The starting design was an 88-residue helical minibinder set against a GntR family transcriptional regulator from Bacillota. Its fourth helix lay across the target's N-terminal region, with a little help from its third. All structures and binding changes described here were computed, and none was checked by experiment.

Target sequence: MELDLAKPIYQQIIDEVKRSVARGDLKPGDKLPSHRELAQKAGVNPNTVQRAYREMEQAELVETLRGQGTFIKDNPRLLREIRTGMAHQALAAFIKEMRSLGFRDEEIRELVEDGLKGTGESVLHEIQETEVSTNEHPGNERETTPRQDGEPL

Starting binder: NPYASISREEIESVWRRVLDAAGRRTGDPALADEAYRELVRAYDRLGDPEEAIRAIRGKYPPEIQAALIAAAEELYDRALHRALLARR

The two are predicted to dock like this:
Amino acid sequence: MELDLAKPIYQQIIDEVKRSVARGDLKPGDKLPSHRELAQKAGVNPNTVQRAYREMEQAELVETLRGQGTFIKDNPRLLREIRTGMAHQALAAFIKEMRSLGFRDEEIRELVEDGLKGTGESVLHEIQETEVSTNEHPGNERETTPRQDGEPL
Amino acid sequence: NPYASISREEIESVWRRVLDAAGRRTGDPALADEAYRELVRAYDRLGDPEEAIRAIRGKYPPEIQAALIAAAEELYDRALHRALLARR
Repeated sequence: MELDLAKPIYQQIIDEVKRSVARGDLKPGDKLPSHRELAQKAGVNPNTVQRAYREMEQAELVETLRGQGTFIKDNPRLLREIRTGMAHQALAAFIKEMRSLGFRDEEIRELVEDGLKGTGESVLHEIQETEVSTNEHPGNERETTPRQDGEPL
Repeated sequence: NPYASISREEIESVWRRVLDAAGRRTGDPALADEAYRELVRAYDRLGDPEEAIRAIRGKYPPEIQAALIAAAEELYDRALHRALLARR
């Protein structure tokens, strides 16, 4: 018996096609598996695959050519919108997580800026003591042990 | 079997990562580590990652249970990715 997943399986199929396009793993003109092939490989009901493909056709992400199969459609505006939307979604999730860990907006901005420079220098060296020079209110205990910089990205 | 294309090492890696994140988020890394160890032992007994999750998740608080479901979804997404890109 399957676990109770948060998303319907047909939506998971659509989302995985979108992610594959955004990453460049699927390109315009690439052929998707047939309904039967994907159903067999992914352990999914063929009707569920058919629904996913139909919805992607309606959204103009894919195109079915009779007798030839289903292909990623050459729709550059849509493909850019998918990539941008996924980037914004990832950004929103990142910012939310950083705030939940107590990072202020200025600190988040600095982390991103330093990460984009990509030099491998210990850019988080600045948090070595968790100093209160940032005008943190009294009553908070300083955390002096956030030593996670030894792991590569 | 929807996980047939996913190696054991990959399954354990996703479990470790998702549970470690849940431990940090809830402030209870020891409980998350215990959940990971029990999950691996259940997987050893049952041979099925979904059955392993079902066998243990009821013992843990909602945040850990949600993490286990998220891990299952991530593993299924990887299986779909491979199925979409594999040639016959």

Along the binder's fourth helix, Y76, L80 and L84 met a largely nonpolar strip that included target I9, I13, V17 and L38. Beside them, binder D77 and H81 faced a polar edge formed by target E16, R19, S20 and R23.

## Mutant 1: E73I/L80Y

Binder E73 rested on target L5 and hydrogen-bonded to the A6 backbone, while L80 sat against target Q12, I13 and E16. Replacing both greatly reduced predicted binding. No reliable pose emerged, but isoleucine cannot make that hydrogen bond, and tyrosine may have crowded the leucine's site.

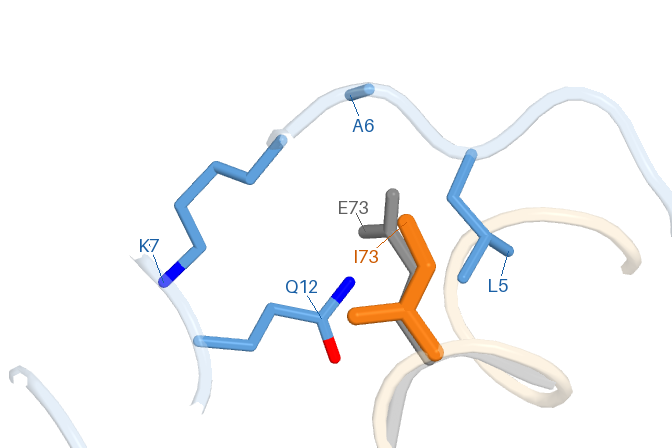
E73I overlaid on the earlier pose near target L5, A6, K7 and Q12, with the old side chain gray, the new one orange and target residues blue. These views use one predicted model apiece and draw its polar contacts as dashes; the discussion ignores those that don't recur across predictions.

## Mutant 2: R24Y/L84Y

R24, in the binder's first helix, had no lasting target contact, whereas L84 touched target E16, V17 and L38. The calculation strongly disfavored this pair and could not place the binder with confidence. Burying a hydroxyl at 84 may have been costly, though R24Y could also have contributed.

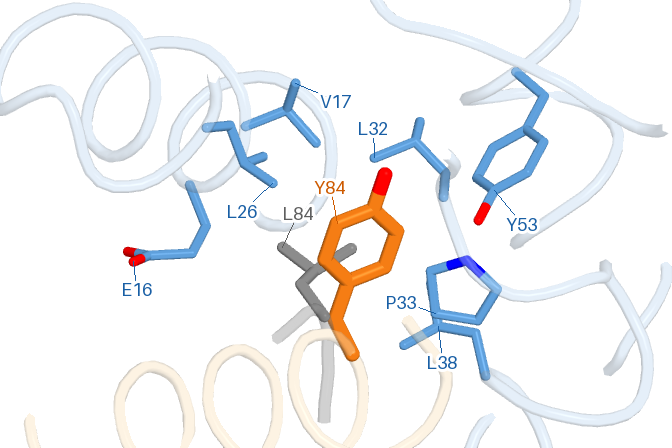
L84Y overlaid on the earlier pose among target E16, V17, L26, L32, P33 and L38.

## Mutant 3: R54K/E73D

These mutations preserved charge at binder R54, which lay on target L3, and E73, which met target L5 and A6. Predicted binding was essentially unchanged, and the starting design was retained. In a shifted pose, K54 touched target E2 and L3, while the shorter D73 only grazed Q12. New packing of binder P2 and Y76 against target A42 may have offset the lost hydrogen bond.

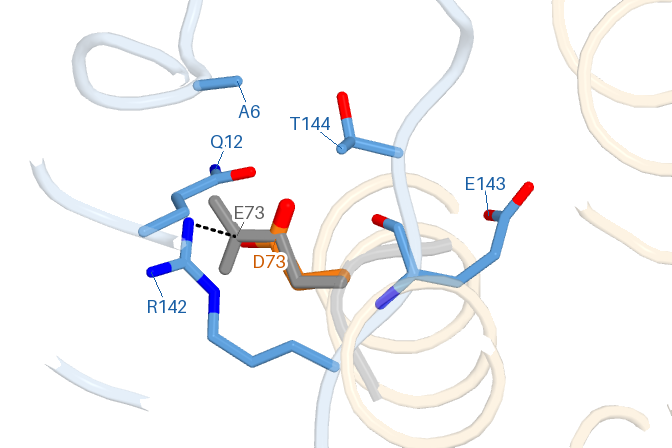
E73D near target A6 and Q12, with the old binder overlaid on the new pose.

## Mutant 4: E73N/H81E

Here E73, the partner of the target's A6 backbone, changed along with H81, which hydrogen-bonded to target E16, S20 and R23 and touched D25. Predicted binding fell sharply, leaving no dependable pose. A glutamate at 81 would plausibly be repelled by target E16 and D25.

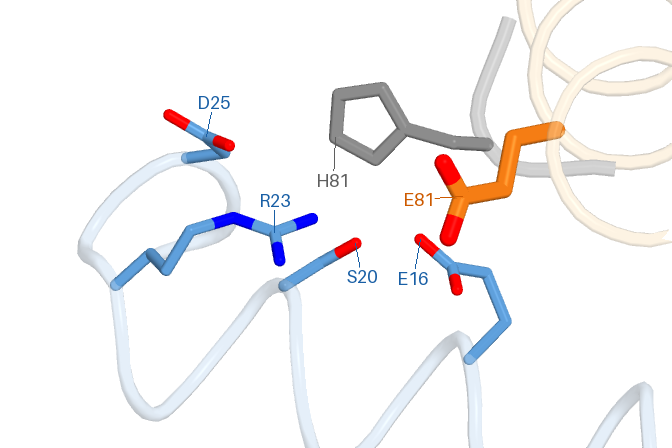
H81E overlaid on the earlier pose beside target E16, S20, R23 and D25.

## Mutant 5: H81E/L84E

Glutamates replaced H81, on the target's polar edge, and L84, against target E16, V17 and L38. This was predicted to impair binding severely. The binder's placement was uncertain, but both new charges would lie near acidic E16, one of them in a greasy site.

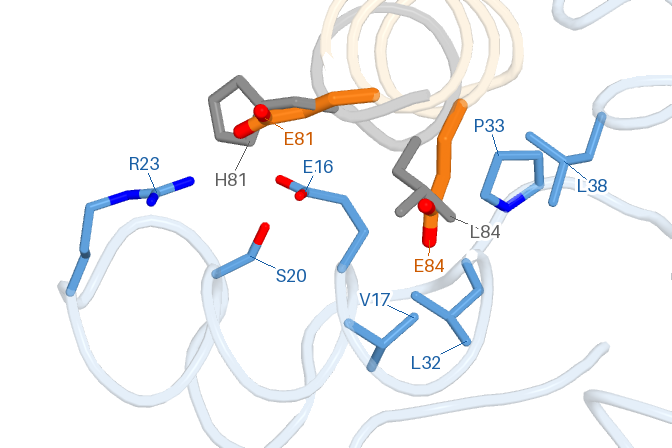
H81E/L84E overlaid on the earlier pose near target E16, V17, S20, R23 and L38.

## Mutant 6: R57N/L85A

Binder R57, in the third helix, only brushed target L3, and L85 leaned on target D25 and L26. The mutant was heavily disfavored by the calculation, with no convincing pose. Trimming leucine to alanine probably removed useful packing, although the two mutations were not separated.

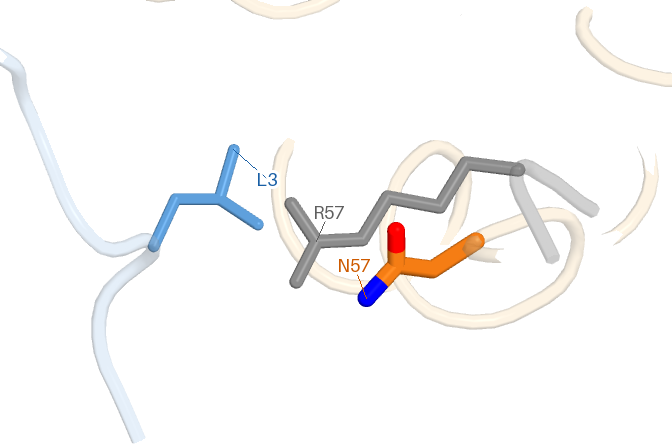
R57N overlaid on the earlier pose next to target L3.

## Mutant 7: H81Q/L84R

This pair altered H81, with its hydrogen bonds to target E16, S20 and R23, and L84, beside target V17 and L38. Predicted binding was much reduced, and the complex was poorly defined. Glutamine may not have reproduced histidine's geometry, and arginine would put a charge among nonpolar side chains.

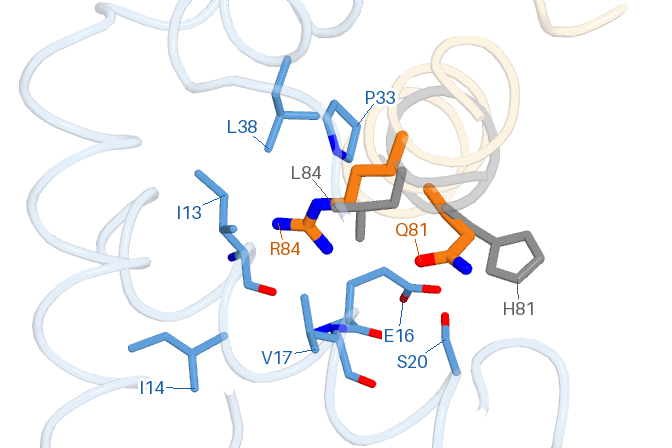
H81Q/L84R overlaid on the earlier pose near target I13, E16, V17, S20 and L38.

## Mutant 8: L84F

Only L84 changed, at its contact with target E16, V17 and L38. Phenylalanine was predicted to impair binding. With no trustworthy pose, the contacts offered no explanation, though the larger ring may have fitted poorly with the binder seated as it was.

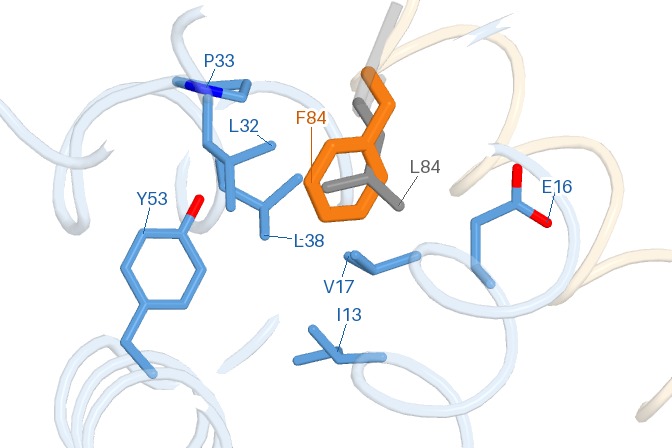
L84F among target I13, E16, V17, L32, P33 and L38.

## Mutant 9: R57I/A72T

Binder R57 and A72 each made glancing contact with target L3. Mutating them left predicted binding about the same, so neither change was kept. I57 had no stable partner and T72 still skimmed L3, suggesting that both positions were peripheral. As the pose shifted, binder E73 moved its hydrogen bond from the backbone of target A6 to that of K7.

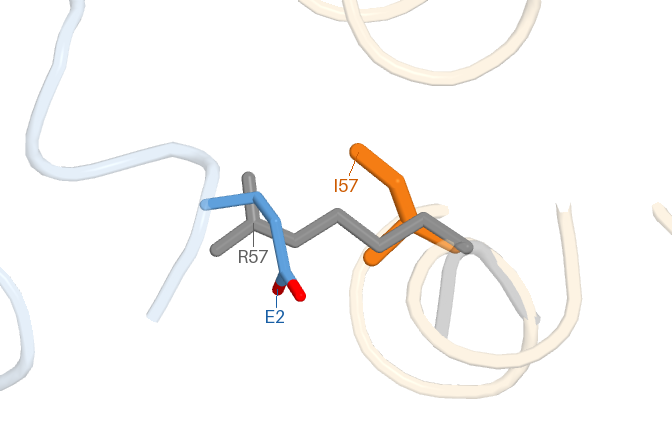
R57I near target E2, with the old binder overlaid on the new pose.

## Mutant 10: E73L/L84V

Leucine replaced E73, next to target L5 and A6, and valine replaced L84, next to target E16, V17 and L38. A large drop in predicted binding followed, without a reliable pose. Leucine offers no side-chain hydrogen bond, and valine may have been too short to fill its site.

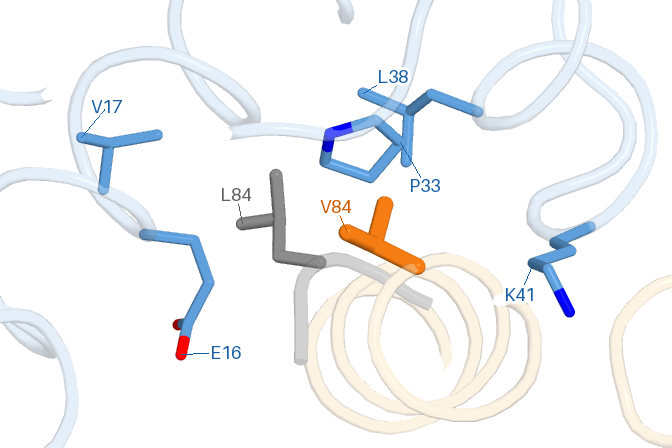
L84V overlaid on the earlier pose near target E16, V17, P33 and L38.

## Mutant 11: A83L/R87K

Near the end of the binder's fourth helix, A83 rested against target K41, which R87 just reached. The calculation strongly disfavored the double mutation and gave no clear placement. Leucine's shape may have been awkward here, or lysine may have sat badly near the positive K41.

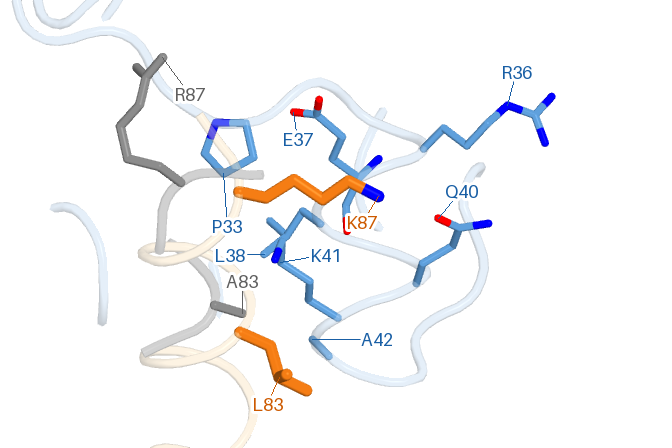
A83L/R87K overlaid on the earlier pose beside target P33, E37, L38, K41 and A42.

## Mutant 12: R87S

Binder R87, with its faint contact to target K41, became serine. Predicted binding improved greatly, making this the best design so far. S87 settled against target P33 in a shifted pose, binder P2 and Y76 gained packing on target A42, and R54 left target L3. Removing a long, positive side chain near K41 probably let the helix seat more comfortably.

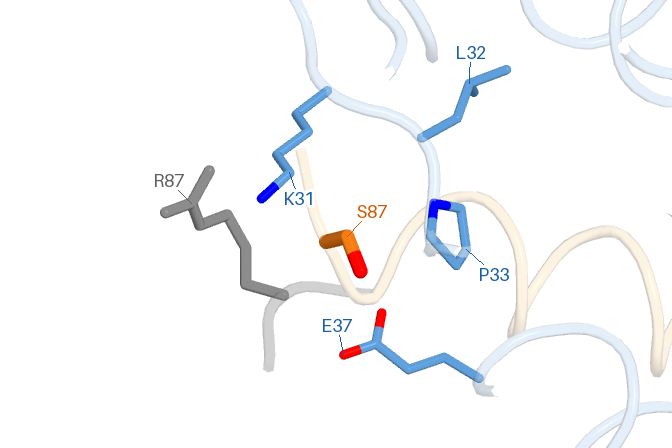
R87S near target K31, L32, P33 and E37, with the old binder overlaid on the new pose.

## Mutant 13: D77G/A83I

With R87S carried forward, the next mutations fell on D77, which formed a salt bridge with target R19 but lay close to acidic E16, and A83, which touched target K41. The calculation favored the pair, and both joined the best design so far.

I83 reached target L38, K41 and A42, while G77 scarcely met E16. The pose moved, and binder L84 traded target L38 for P33. Broader nonpolar packing, relief of charge repulsion or both may have outweighed the lost salt bridge.

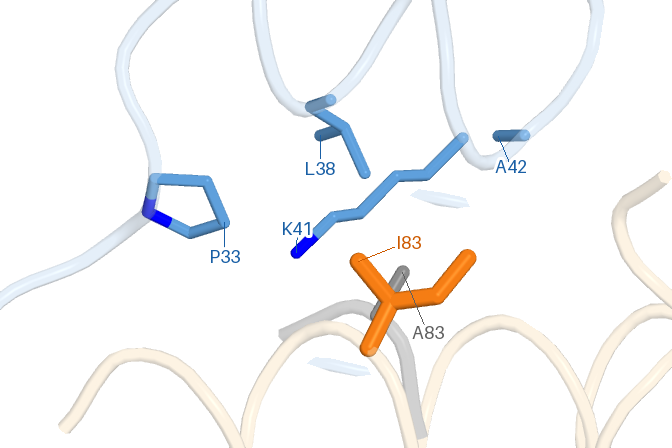
A83I among target P33, L38, K41 and A42.

## Mutant 14: D48A/L80A

Alanines replaced D48, in a binder loop with no persistent target contact, and L80, which lay against target Q12, I13 and E16. Predicted binding was far weaker, and no pose was convincing. The likelier cause was a gap left at 80, in the middle of the interface.

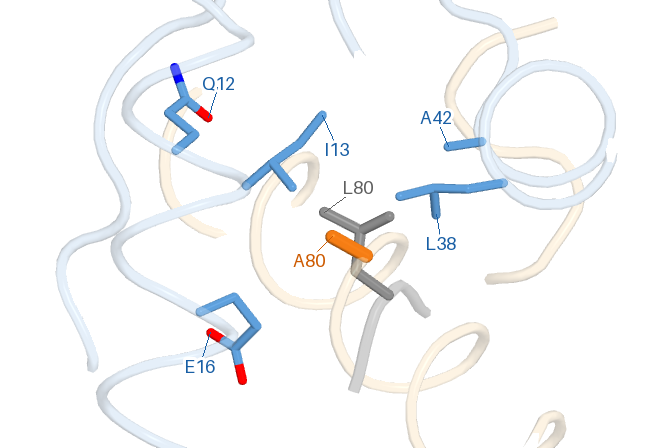
L80A near target Q12, I13, E16, L38 and A42.

## Mutant 15: W15Y/L84F

W15, in the binder's first helix, had no regular contact with the target, and L84 now touched target E16, V17 and P33. Together these mutations were predicted to improve binding, and both were carried forward.

Y15 stayed off the interface, but F84 kept the leucine's partners and added target L26, L32 and L38. In the adjusted pose, target Q12 met binder Y76 instead of L80, and L85 lost target L26. Since L84F alone had been disfavored in the starting design, the intervening mutations may have made room for the ring. An indirect effect of W15Y was also possible.

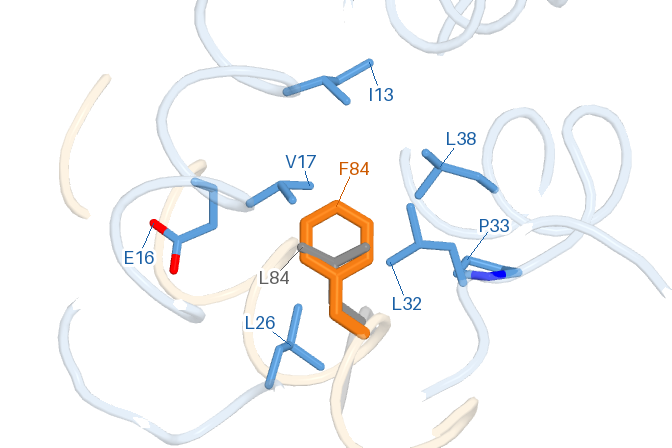
L84F among target E16, V17, L26, L32, P33 and L38.

## Mutant 16: Y76K/L85D

Binder Y76 lay across target I9, Q12 and A42 and hydrogen-bonded to the A42 backbone, while L85 touched target D25. Introducing these charges reduced predicted binding substantially. K76 only skimmed the tyrosine's site, D85 had no steady partner, and binder H81 lost a hydrogen bond to target D25. Loss of the ring's packing and repulsion between D85 and D25 were both plausible causes.

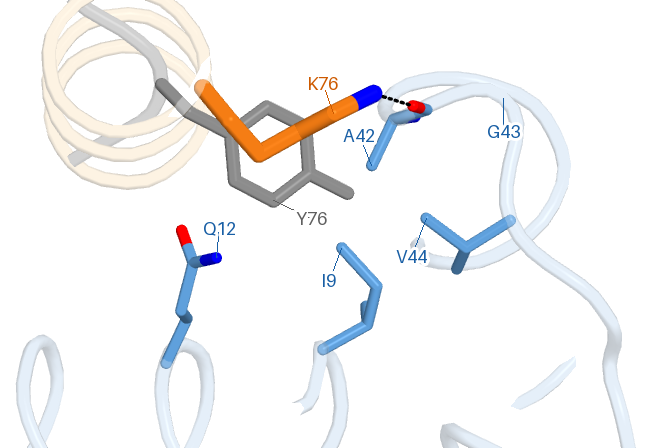
Y76K near target I9, Q12, A42 and V44.

## Mutant 17: Y76F/F84R

Y76F removed the hydroxyl that bonded to the target's A42 backbone, and F84R replaced the ring nestled among target V17, L26, L32, P33 and L38. The combination was strongly disfavored by the calculation, with no credible pose. As in mutant 7, arginine probably suited this nonpolar pocket poorly, so the hydroxyl's own value remained unclear.

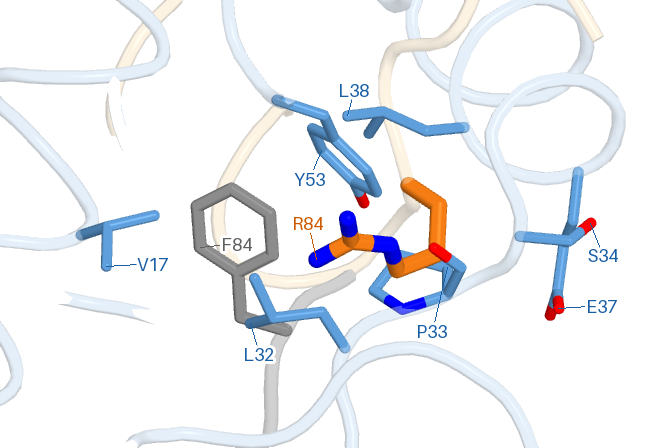
F84R overlaid on the earlier pose near target V17, L32, P33, E37 and L38.

## Mutant 18: L80F/R88A

Binder L80 contacted target I13 and E16. The terminal R88 touched target L26 and D30, hydrogen-bonded to the D25 backbone and paired its own backbone with that of K31. Changing both was predicted to impair binding greatly.

F80 spread onto target Q12, L38, A42 and V44 as well, but A88 kept only D30, and binder Y76 lost target Q12 as the pose shifted. The ring may have displaced the helix, or losing the terminal anchor may have outweighed the added packing.

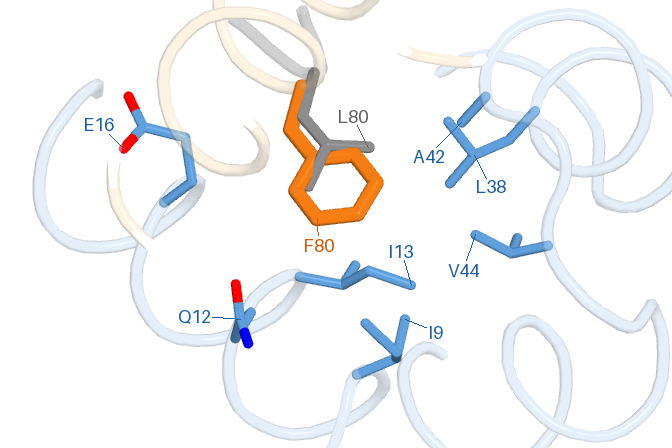
L80F among target Q12, I13, E16, L38, A42 and V44.

## The best design and what the target wants

The best design overall was mutant 15, which carried W15Y/D77G/A83I/L84F/R87S and had much better predicted binding than the start.

Final binder: NPYASISREEIESVYRRVLDAAGRRTGDPALADEAYRELVRAYDRLGDPEEAIRAIRGKYPPEIQAALIAAAEELYGRALHRIFLASR

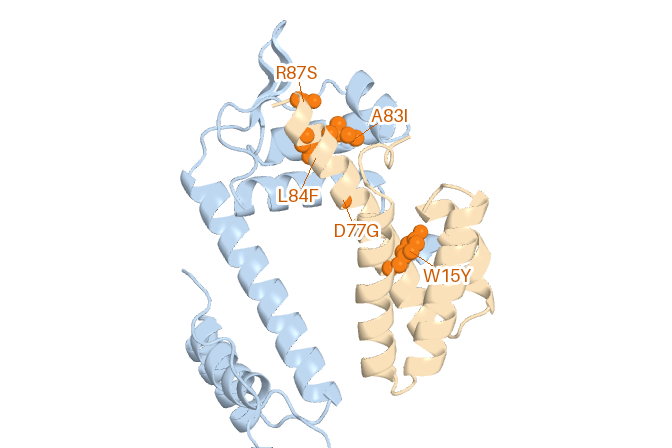
The whole final complex, with the target pale blue, the binder pale orange and side chains that differ from the start as orange spheres.

The predictions favored a helix with a closely fitted hydrophobic face. That meant tyrosine at 76 against target I9 and A42, leucine at 80 against I13, isoleucine at 83 against L38 and K41, and a large nonpolar residue at 84 near V17 and P33. Fit depended on context, as phenylalanine at 84 was favored only alongside other mutations.

Around that face, the favored design kept hydrogen bonds from binder E73, H81 and R88, along with packing from L85. A small serine in place of arginine at 87 gave the one predicted gain traceable to a single mutation.

Mostly on the evidence of paired mutations, the predictions argued against charge at 76, 84 or 85, glutamate at 81 beside target E16 and D25, and a much smaller or an aromatic residue at 80. Mutants that trimmed 85 or 88 to alanine were disfavored too.